# Mutating a nanobody against ParE

Let's begin with our starting design, a nanobody modelled against the plasmid stabilization protein ParE from Myxococcia. Nothing here was measured in a lab; every structure and every outcome is a computed prediction.

Target sequence: MIHLELHPGAAQEVDAIIDWYEDQREGLGAEFLAQLRRDLQSITENPRTNPPWPGARTRALDVRRFIMERFPFVLPYVMREDLVVVLAIAHVRRRPGYWLERAKPPRRR

Starting nanobody: DVQLVESGGGLVQPGGSLRLSCAASGRLFGLRAMGWFRQAPGKAREFVVAIEFNGTTYDAVSLEGRFTISRDNAKNTVYLQINSLRPEDTAVYYCASSARPTLRNYDDEDYYDYWGQGTLVTVSS

Structure prediction before any mutation:
Amino acid sequence: MIHLELHPGAAQEVDAIIDWYEDQREGLGAEFLAQLRRDLQSITENPRTNPPWPGARTRALDVRRFIMERFPFVLPYVMREDLVVVLAIAHVRRRPGYWLERAKPPRRR
Amino acid sequence: DVQLVESGGGLVQPGGSLRLSCAASGRLFGLRAMGWFRQAPGKAREFVVAIEFNGTTYDAVSLEGRFTISRDNAKNTVYLQINSLRPEDTAVYYCASSARPTLRNYDDEDYYDYWGQGTLVTVSS
């Protein structure tokens, strides 16, 4: 069974994106969230079929990408056994890989 | 912070049905897994049912499918339908939420991050 979680940074990004779209047009943030849920479900159903994120560091960390429909965001994620961790809800115009430190396992004490 | 408010509890006769509601705060409700737990007087709180962000559900086998969870993401609400009520179903029912969309250990209350105040269901004997 595949489990999914959002990195805390990704969760914060969802909230900010919803705010931004609601400021543009009432209900647009809700449309974004509905699309995000569908895309996250798609990742959960076939987590190993999405293409890798290009670049040496992202390939070494086995980062994969999912491109959102309708909205200009990409979802970088990693797999840890049966867990998908979505690292970011990354706007296509932001610096690629700003979320790379999120791909590392949590530090031990 | 997420606030959860249960409602719909009350006194019912054996064999009856009841629907509980849990209203959640926050716009990320559609990305959270939700669950229902219950605590009978003098007993430990126990798992009843859970639902993941995508509608996948889990239920306690000992409850024989009498408890059904559903969610309405547009209303930020999760429901518990209780059928064929028995006196042993008398308990305070708690809504719980995980920060995560899916549940690795769905029946372990330690994996739920937010809890409601509970609503009392009393089944007359």

We number sequentially along each chain, without an antibody scheme. The binder spans ParE's helices and neighbouring strands. In its CDR1 loop, Arg27 forms salt bridges with target Asp15 and Asp19 and touches Ile18, while Leu31 rests on target Leu33 and Arg37. In CDR2, Phe53 covers target Leu40 and Gln41.

CDR3 lies along ParE's first strand, where binder Arg100 pairs with target Glu5, and binder Pro101 and Thr102 meet target Leu4. Binder Arg104 reaches target Asp82. We compare each mutant with the best design so far, which we call the template.

## Asn54→Leu and Thr102→Ile

The predicted affinity of the Asn54→Leu, Thr102→Ile mutant comes out far behind the template's. Binder Asn54 normally touches target Gln41, while Thr102 packs against target His3 and Leu4 and hydrogen-bonds to Leu4's backbone. Both replacements remove polar groups, and no reliable pose emerges. We cannot separate their effects.

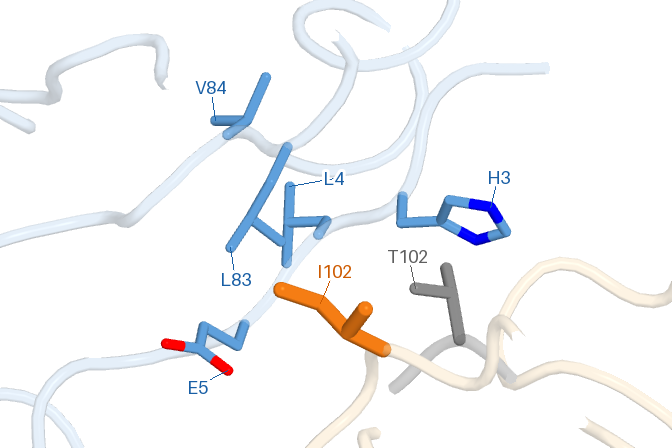
Thr102→Ile overlaid on the template's pose near target His3 and Leu4, with the old side chain gray, the new orange and target residues blue. These views use one predicted model apiece and draw its polar contacts as dashes; the description keeps to bonds found in a majority of the models.

## Arg100→Trp

Once Arg100→Trp is introduced, the modelled interaction weakens. Tryptophan lies against target Glu5 and Leu6 but gives up arginine's salt bridge to Glu5, and binder Tyr58 leaves target Met1. Perhaps the bulky, rigid ring fits poorly here and nudges the binder aside.

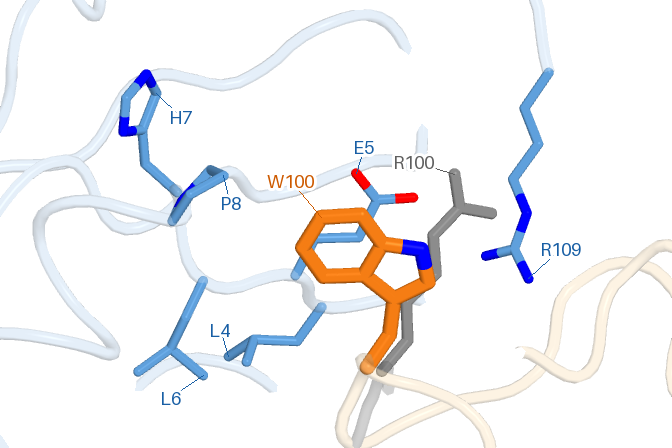
Arg100→Trp beside target Glu5 and Leu6.

## Leu103→Glu and Arg104→Trp

After Leu103→Glu and Arg104→Trp, the binder is expected to hold ParE far more loosely than the template does. Binder Leu103 only grazes target His3, whereas Arg104 leans on it and pairs with target Asp82. The mutant has no dependable pose. Swapping a positive charge for a nearby negative one may be unwelcome beside that aspartate.

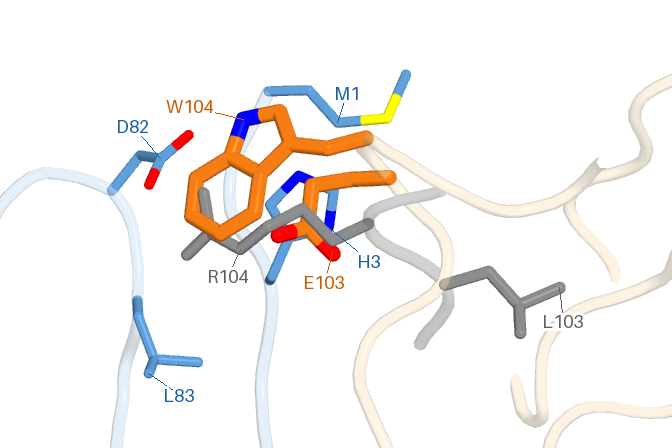
Leu103→Glu and Arg104→Trp overlaid on the template's pose near target His3 and Asp82.

## Tyr58→Phe and Thr102→Leu

The Tyr58→Phe, Thr102→Leu mutant shows sharply reduced predicted binding, and its placement is uncertain. Binder Tyr58, which touches target Met1, loses its hydroxyl. So does Thr102, whose hydroxyl presumably makes the bond to target Leu4's backbone. That casts suspicion on position 102 again, without isolating it.

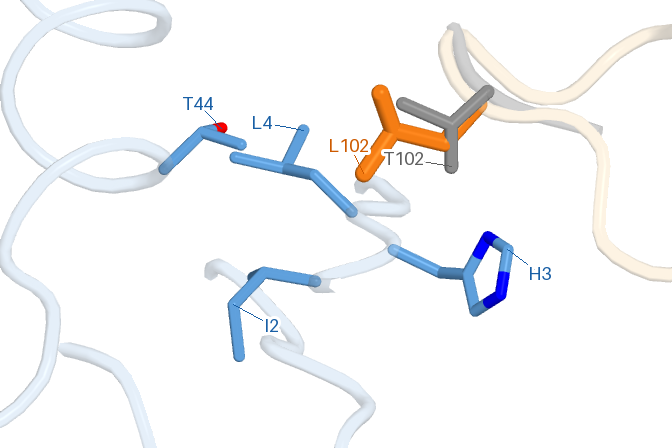
Thr102→Leu overlaid on the template's pose near target His3 and Leu4.

## Arg100→Lys

With Arg100→Lys included, the binder is predicted to track the template closely. Lysine keeps both the packing and the salt bridge with target Glu5, as you might expect of another long, flexible, positive side chain. The template stays as it is.

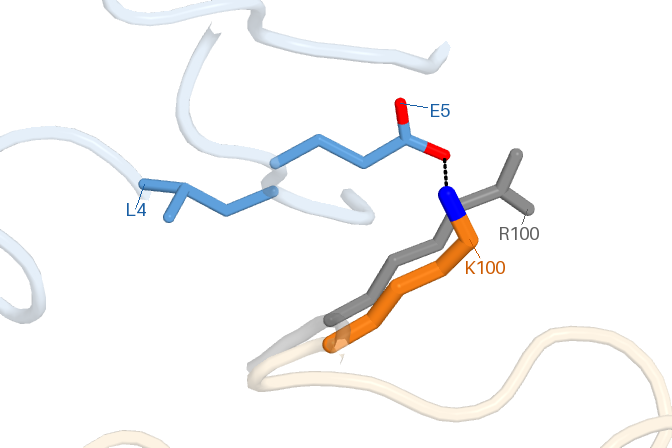
Arg100→Lys beside target Leu4 and Glu5.

## Tyr58→Phe and Leu103→Trp

The computed affinity of the Tyr58→Phe, Leu103→Trp mutant falls well short of the template's. Binder Phe58 loses tyrosine's contact with target Met1, and Trp103 just brushes target His3, as leucine does. These small contact changes don't explain so large a drop.

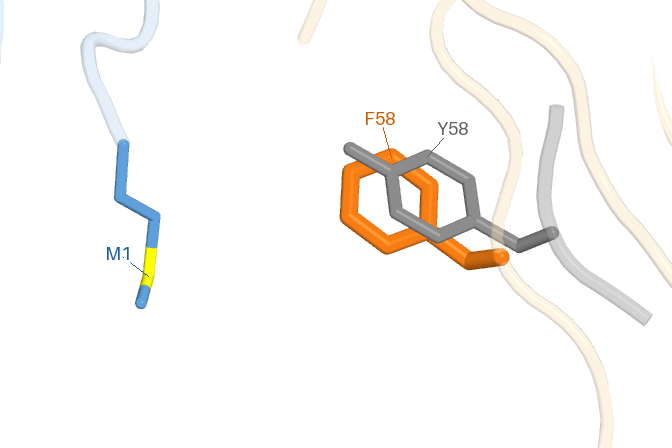
Tyr58→Phe near target Met1.

## Tyr58→Glu and Leu103→Ile

Once Tyr58→Glu and Leu103→Ile are in, the predicted interaction is essentially unaltered, and we keep the template. Binder Glu58 also lets go of target Met1, while Ile103 still skims target His3. So the Met1 contact looks dispensable, which makes tryptophan's bulk a plausible, unproven culprit in the previous mutant.

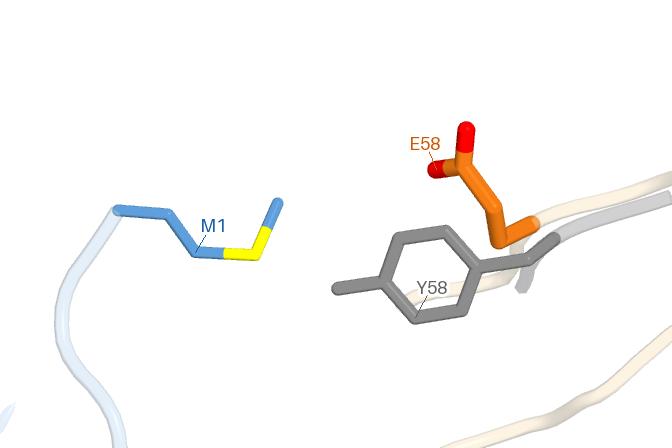
Tyr58→Glu near target Met1.

## Leu28→Gln and Leu31→Phe

After Leu28→Gln and Leu31→Phe, the modelled grip is much looser than the template's. Binder Leu28 lightly touches target Val14 and Ile18, and Leu31 sits against target Leu33 and Arg37. The mutant finds no convincing pose. Added polarity or added bulk could each upset this largely hydrophobic helical surface.

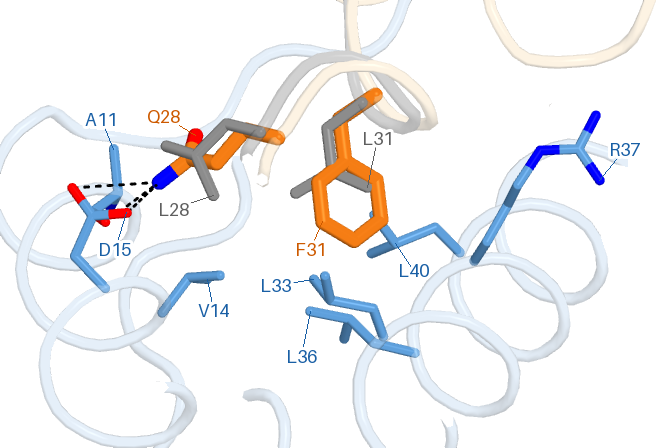
Leu28→Gln and Leu31→Phe near target Val14, Leu33 and Arg37.

## Phe53→Trp and Arg100→Gly

The Phe53→Trp, Arg100→Gly mutant shows improved predicted binding and becomes our template. Binder Trp53 keeps phenylalanine's contacts with target Leu40 and Gln41, extends to Leu4 and Arg37, and hydrogen-bonds to Arg37 through its own backbone. Gly100 gives up target Glu5 altogether.

Elsewhere, binder Leu31 leaves target Arg37, Asn54 leaves target Gln41, and Arg104 loses its salt bridge to target Asp82. The larger ring, spanning strand and helix, may outweigh those losses, though glycine's flexibility could also help.

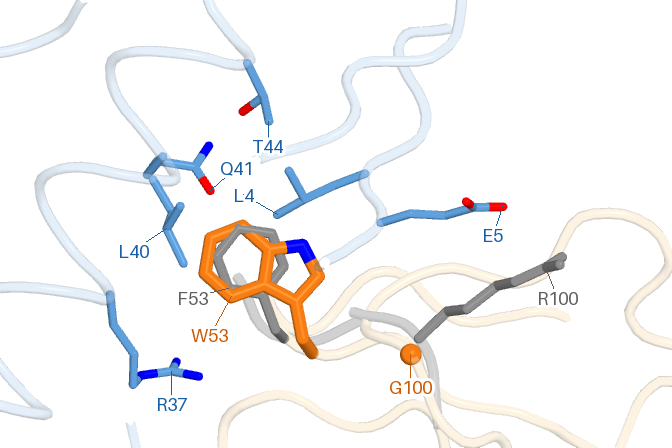
Phe53→Trp and Arg100→Gly with target Leu4, Glu5, Arg37, Leu40 and Gln41.

## Thr102→Val

With Thr102→Val, the binder is expected to underperform the template badly, and it has no trustworthy pose. This is a clean comparison, because valine has nearly threonine's shape, with a methyl in place of the hydroxyl. We can infer that the hydrogen bond to target Leu4's backbone is crucial, which fits the isoleucine and leucine mutants too.

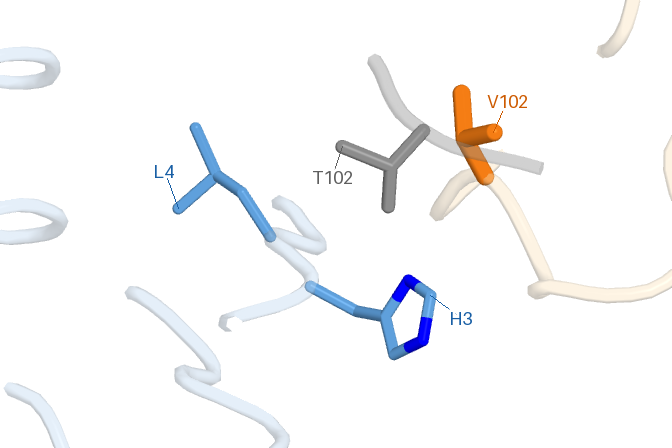
Thr102→Val overlaid on the template's pose beside target His3 and Leu4.

## Arg27→His

The predicted affinity of the Arg27→His mutant comes out ahead, so we carry it forward. In the outgoing template, arginine packs on target Ile18 and Asp19 and forms a salt bridge with Asp19. Histidine instead nestles against Asp15 and Ile18 and hydrogen-bonds to Asp19. Meanwhile, binder Arg104 regains target His3 and Asp82. The compact ring may let both ends of the interface settle together.

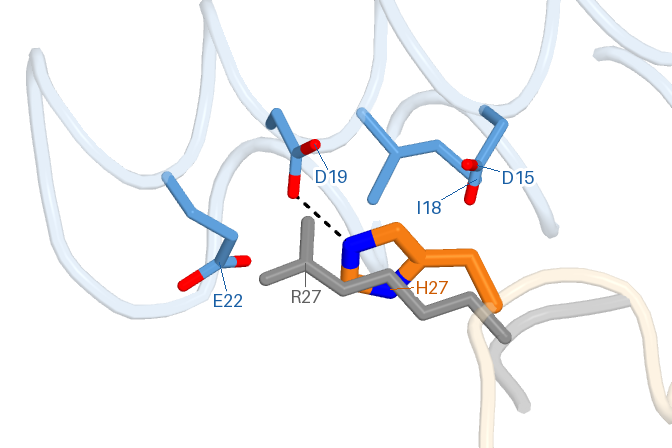
Arg27→His beside target Asp15, Ile18 and Asp19.

## His27→Arg and Arg104→Ser

Once His27→Arg and Arg104→Ser are introduced, the computed interaction weakens greatly. Binder Arg27 trades histidine's hydrogen bond for salt bridges with target Asp15 and Asp19, but short Ser104 loses target His3 and Asp82. We already know that histidine is favored at 27, and losing Arg104 probably deepens the drop.

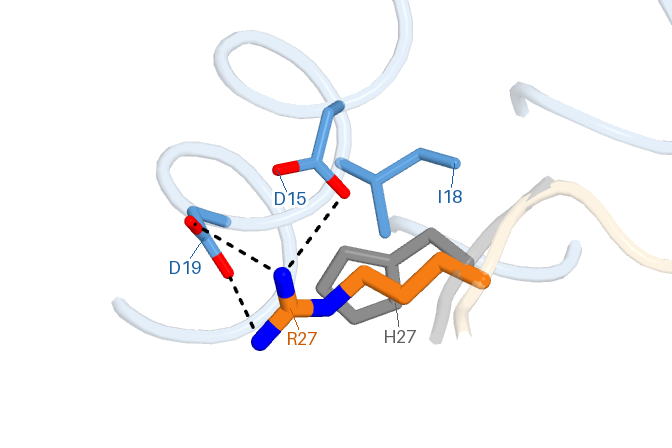
His27→Arg beside target Asp15, Ile18 and Asp19.

## Leu28→Met and Gly30→Tyr

After Leu28→Met and Gly30→Tyr, the binder is predicted to hold on far less tightly. Binder Met28 keeps leucine's contacts with target Ala11 and Val14 and adds Asp15. Tyr30 retains glycine's backbone hydrogen bond to target Arg37 and adds Leu33.

But the neighbours shift. Binder Leu31 trades target Leu6 for Arg37 and Leu40, His27 leaves target Asp15, Trp53 leaves target Leu4, and Tyr111 picks up target Arg109. The extra bulk may be displacing the binder from a better fit.

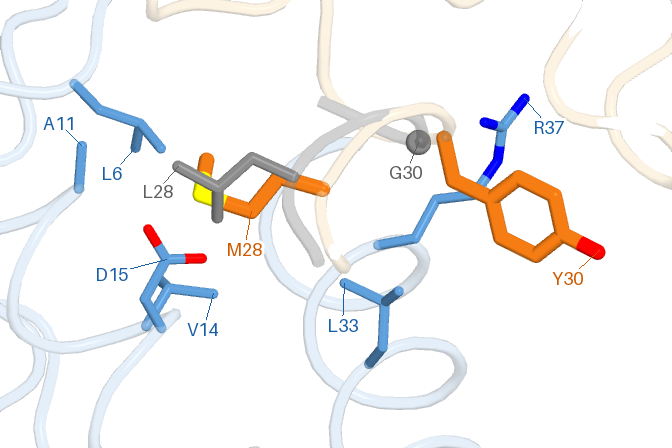
Leu28→Met and Gly30→Tyr near target Ala11, Val14, Leu33 and Arg37.

## Gly30→Arg and Leu31→His

The Gly30→Arg, Leu31→His mutant shows greatly reduced predicted binding, with no settled pose. In the template, binder Gly30's backbone bonds to target Arg37, and Leu31 nests among target Leu6, Val14 and Leu33. Arginine may crowd or repel Arg37, and polar histidine may suit that greasy patch poorly.

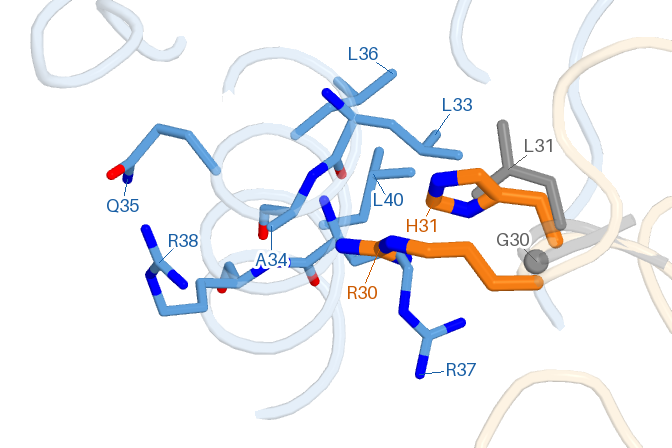
Gly30→Arg and Leu31→His overlaid on the template's pose near target Leu33 and Arg37.

## Leu31→Tyr and Pro101→Gly

With Leu31→Tyr and Pro101→Gly, the binder is expected to trail the template by a wide margin, and its pose is unresolved. Tyrosine may be too large for binder Leu31's hydrophobic niche. Glycine removes the proline ring that rests on target Leu4 and, following binder Gly100, may leave CDR3 too floppy. Either could be responsible.

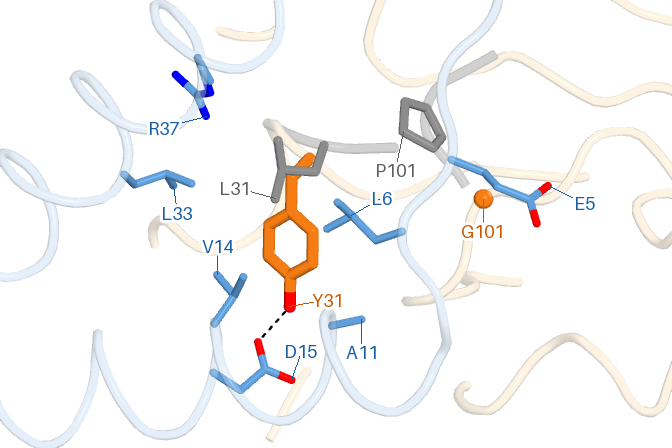
Leu31→Tyr and Pro101→Gly near target Leu6, Val14 and Leu33.

## Pro101→Arg and Arg104→Leu

The modelled affinity of the Pro101→Arg, Arg104→Leu mutant comes out far behind, again without a reliable pose. Binder position 101 now offers a flexible, charged side chain where proline meets hydrophobic target Leu4, and Leu104 cannot pair with target Asp82. Moving the positive charge along the loop seems a poor substitute.

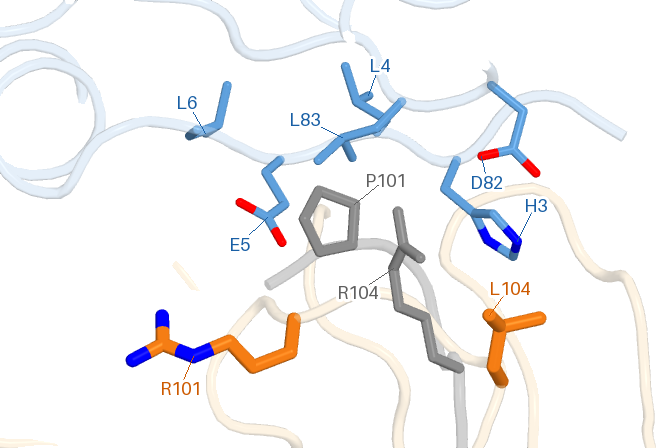
Pro101→Arg and Arg104→Leu overlaid on the template's pose near target His3, Leu4 and Asp82.

## Asp108→Ser and Tyr111→Glu

Once Asp108→Ser and Tyr111→Glu are introduced, the predicted interaction strengthens, and both join the template. Neither CDR3 position makes a lasting contact with ParE, before or after. An effect on the loop's shape is possible, but the contacts offer no explanation.

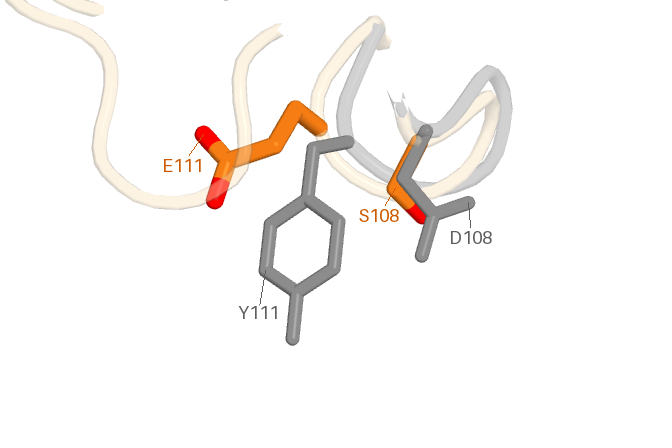
Asp108→Ser and Tyr111→Glu, with no target residue close enough to draw.

## Leu28→Glu and Thr102→Ala

After Leu28→Glu and Thr102→Ala, the computed hold is far looser than the template's, and no dependable pose appears. Binder position 28 brings a charge to hydrophobic target Ala11 and Val14, close to acidic Asp15. Ala102 lacks the hydroxyl for target Leu4's backbone. Given the valine result, that loss alone might suffice.

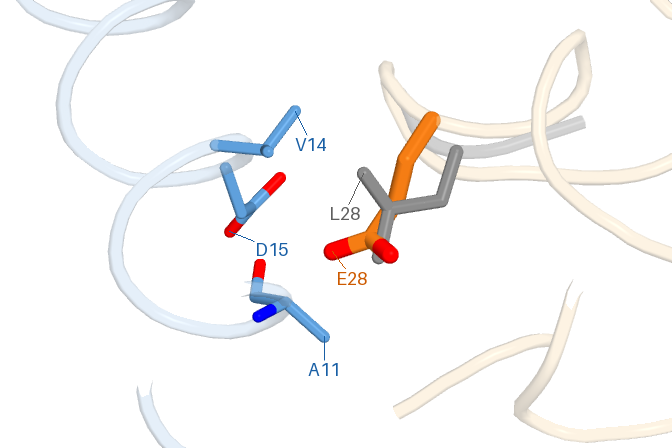
Leu28→Glu near target Ala11, Val14 and Asp15.

## The resulting design

Our best design carries Arg27→His, Phe53→Trp, Arg100→Gly, Asp108→Ser and Tyr111→Glu. It is predicted to bind far better than the starting nanobody, with a confidently modelled interface.

Final nanobody: DVQLVESGGGLVQPGGSLRLSCAASGHLFGLRAMGWFRQAPGKAREFVVAIEWNGTTYDAVSLEGRFTISRDNAKNTVYLQINSLRPEDTAVYYCASSAGPTLRNYDSEDEYDYWGQGTLVTVSS

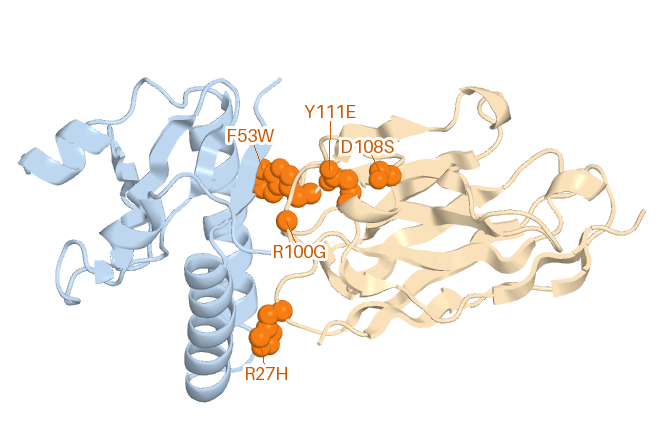
The final complex, with ParE pale blue, the binder pale orange and side chains that differ from the start as orange spheres.

## What ParE wants from a binder

Along ParE's first strand, the predictions favor threonine at binder position 102, hydrogen-bonding to target Leu4's backbone. Every nonpolar replacement tried there accompanies a large predicted loss. They also favor keeping binder Pro101 against target Leu4 and Arg104 by target His3 and Asp82, although those positions change only in double mutants.

On the helices, they favor histidine over arginine at binder position 27, facing target Asp15, Ile18 and Asp19. Paired mutations point to leucines at 28 and 31 for the hydrophobic patch around target Val14, glycine at 30 beside target Arg37, and a broad tryptophan at 53 reaching from target Leu4 to Leu40 and Gln41.

Contacts with target Met1 and Glu5 appear optional, and binder Ser108 and Glu111 are favored together for reasons we cannot see. Above all, the predictions argue against removing the hydroxyl at 102, and they suggest avoiding polar or aromatic replacements at 31, polarity at 28, and bulk at 30, 100 or 103.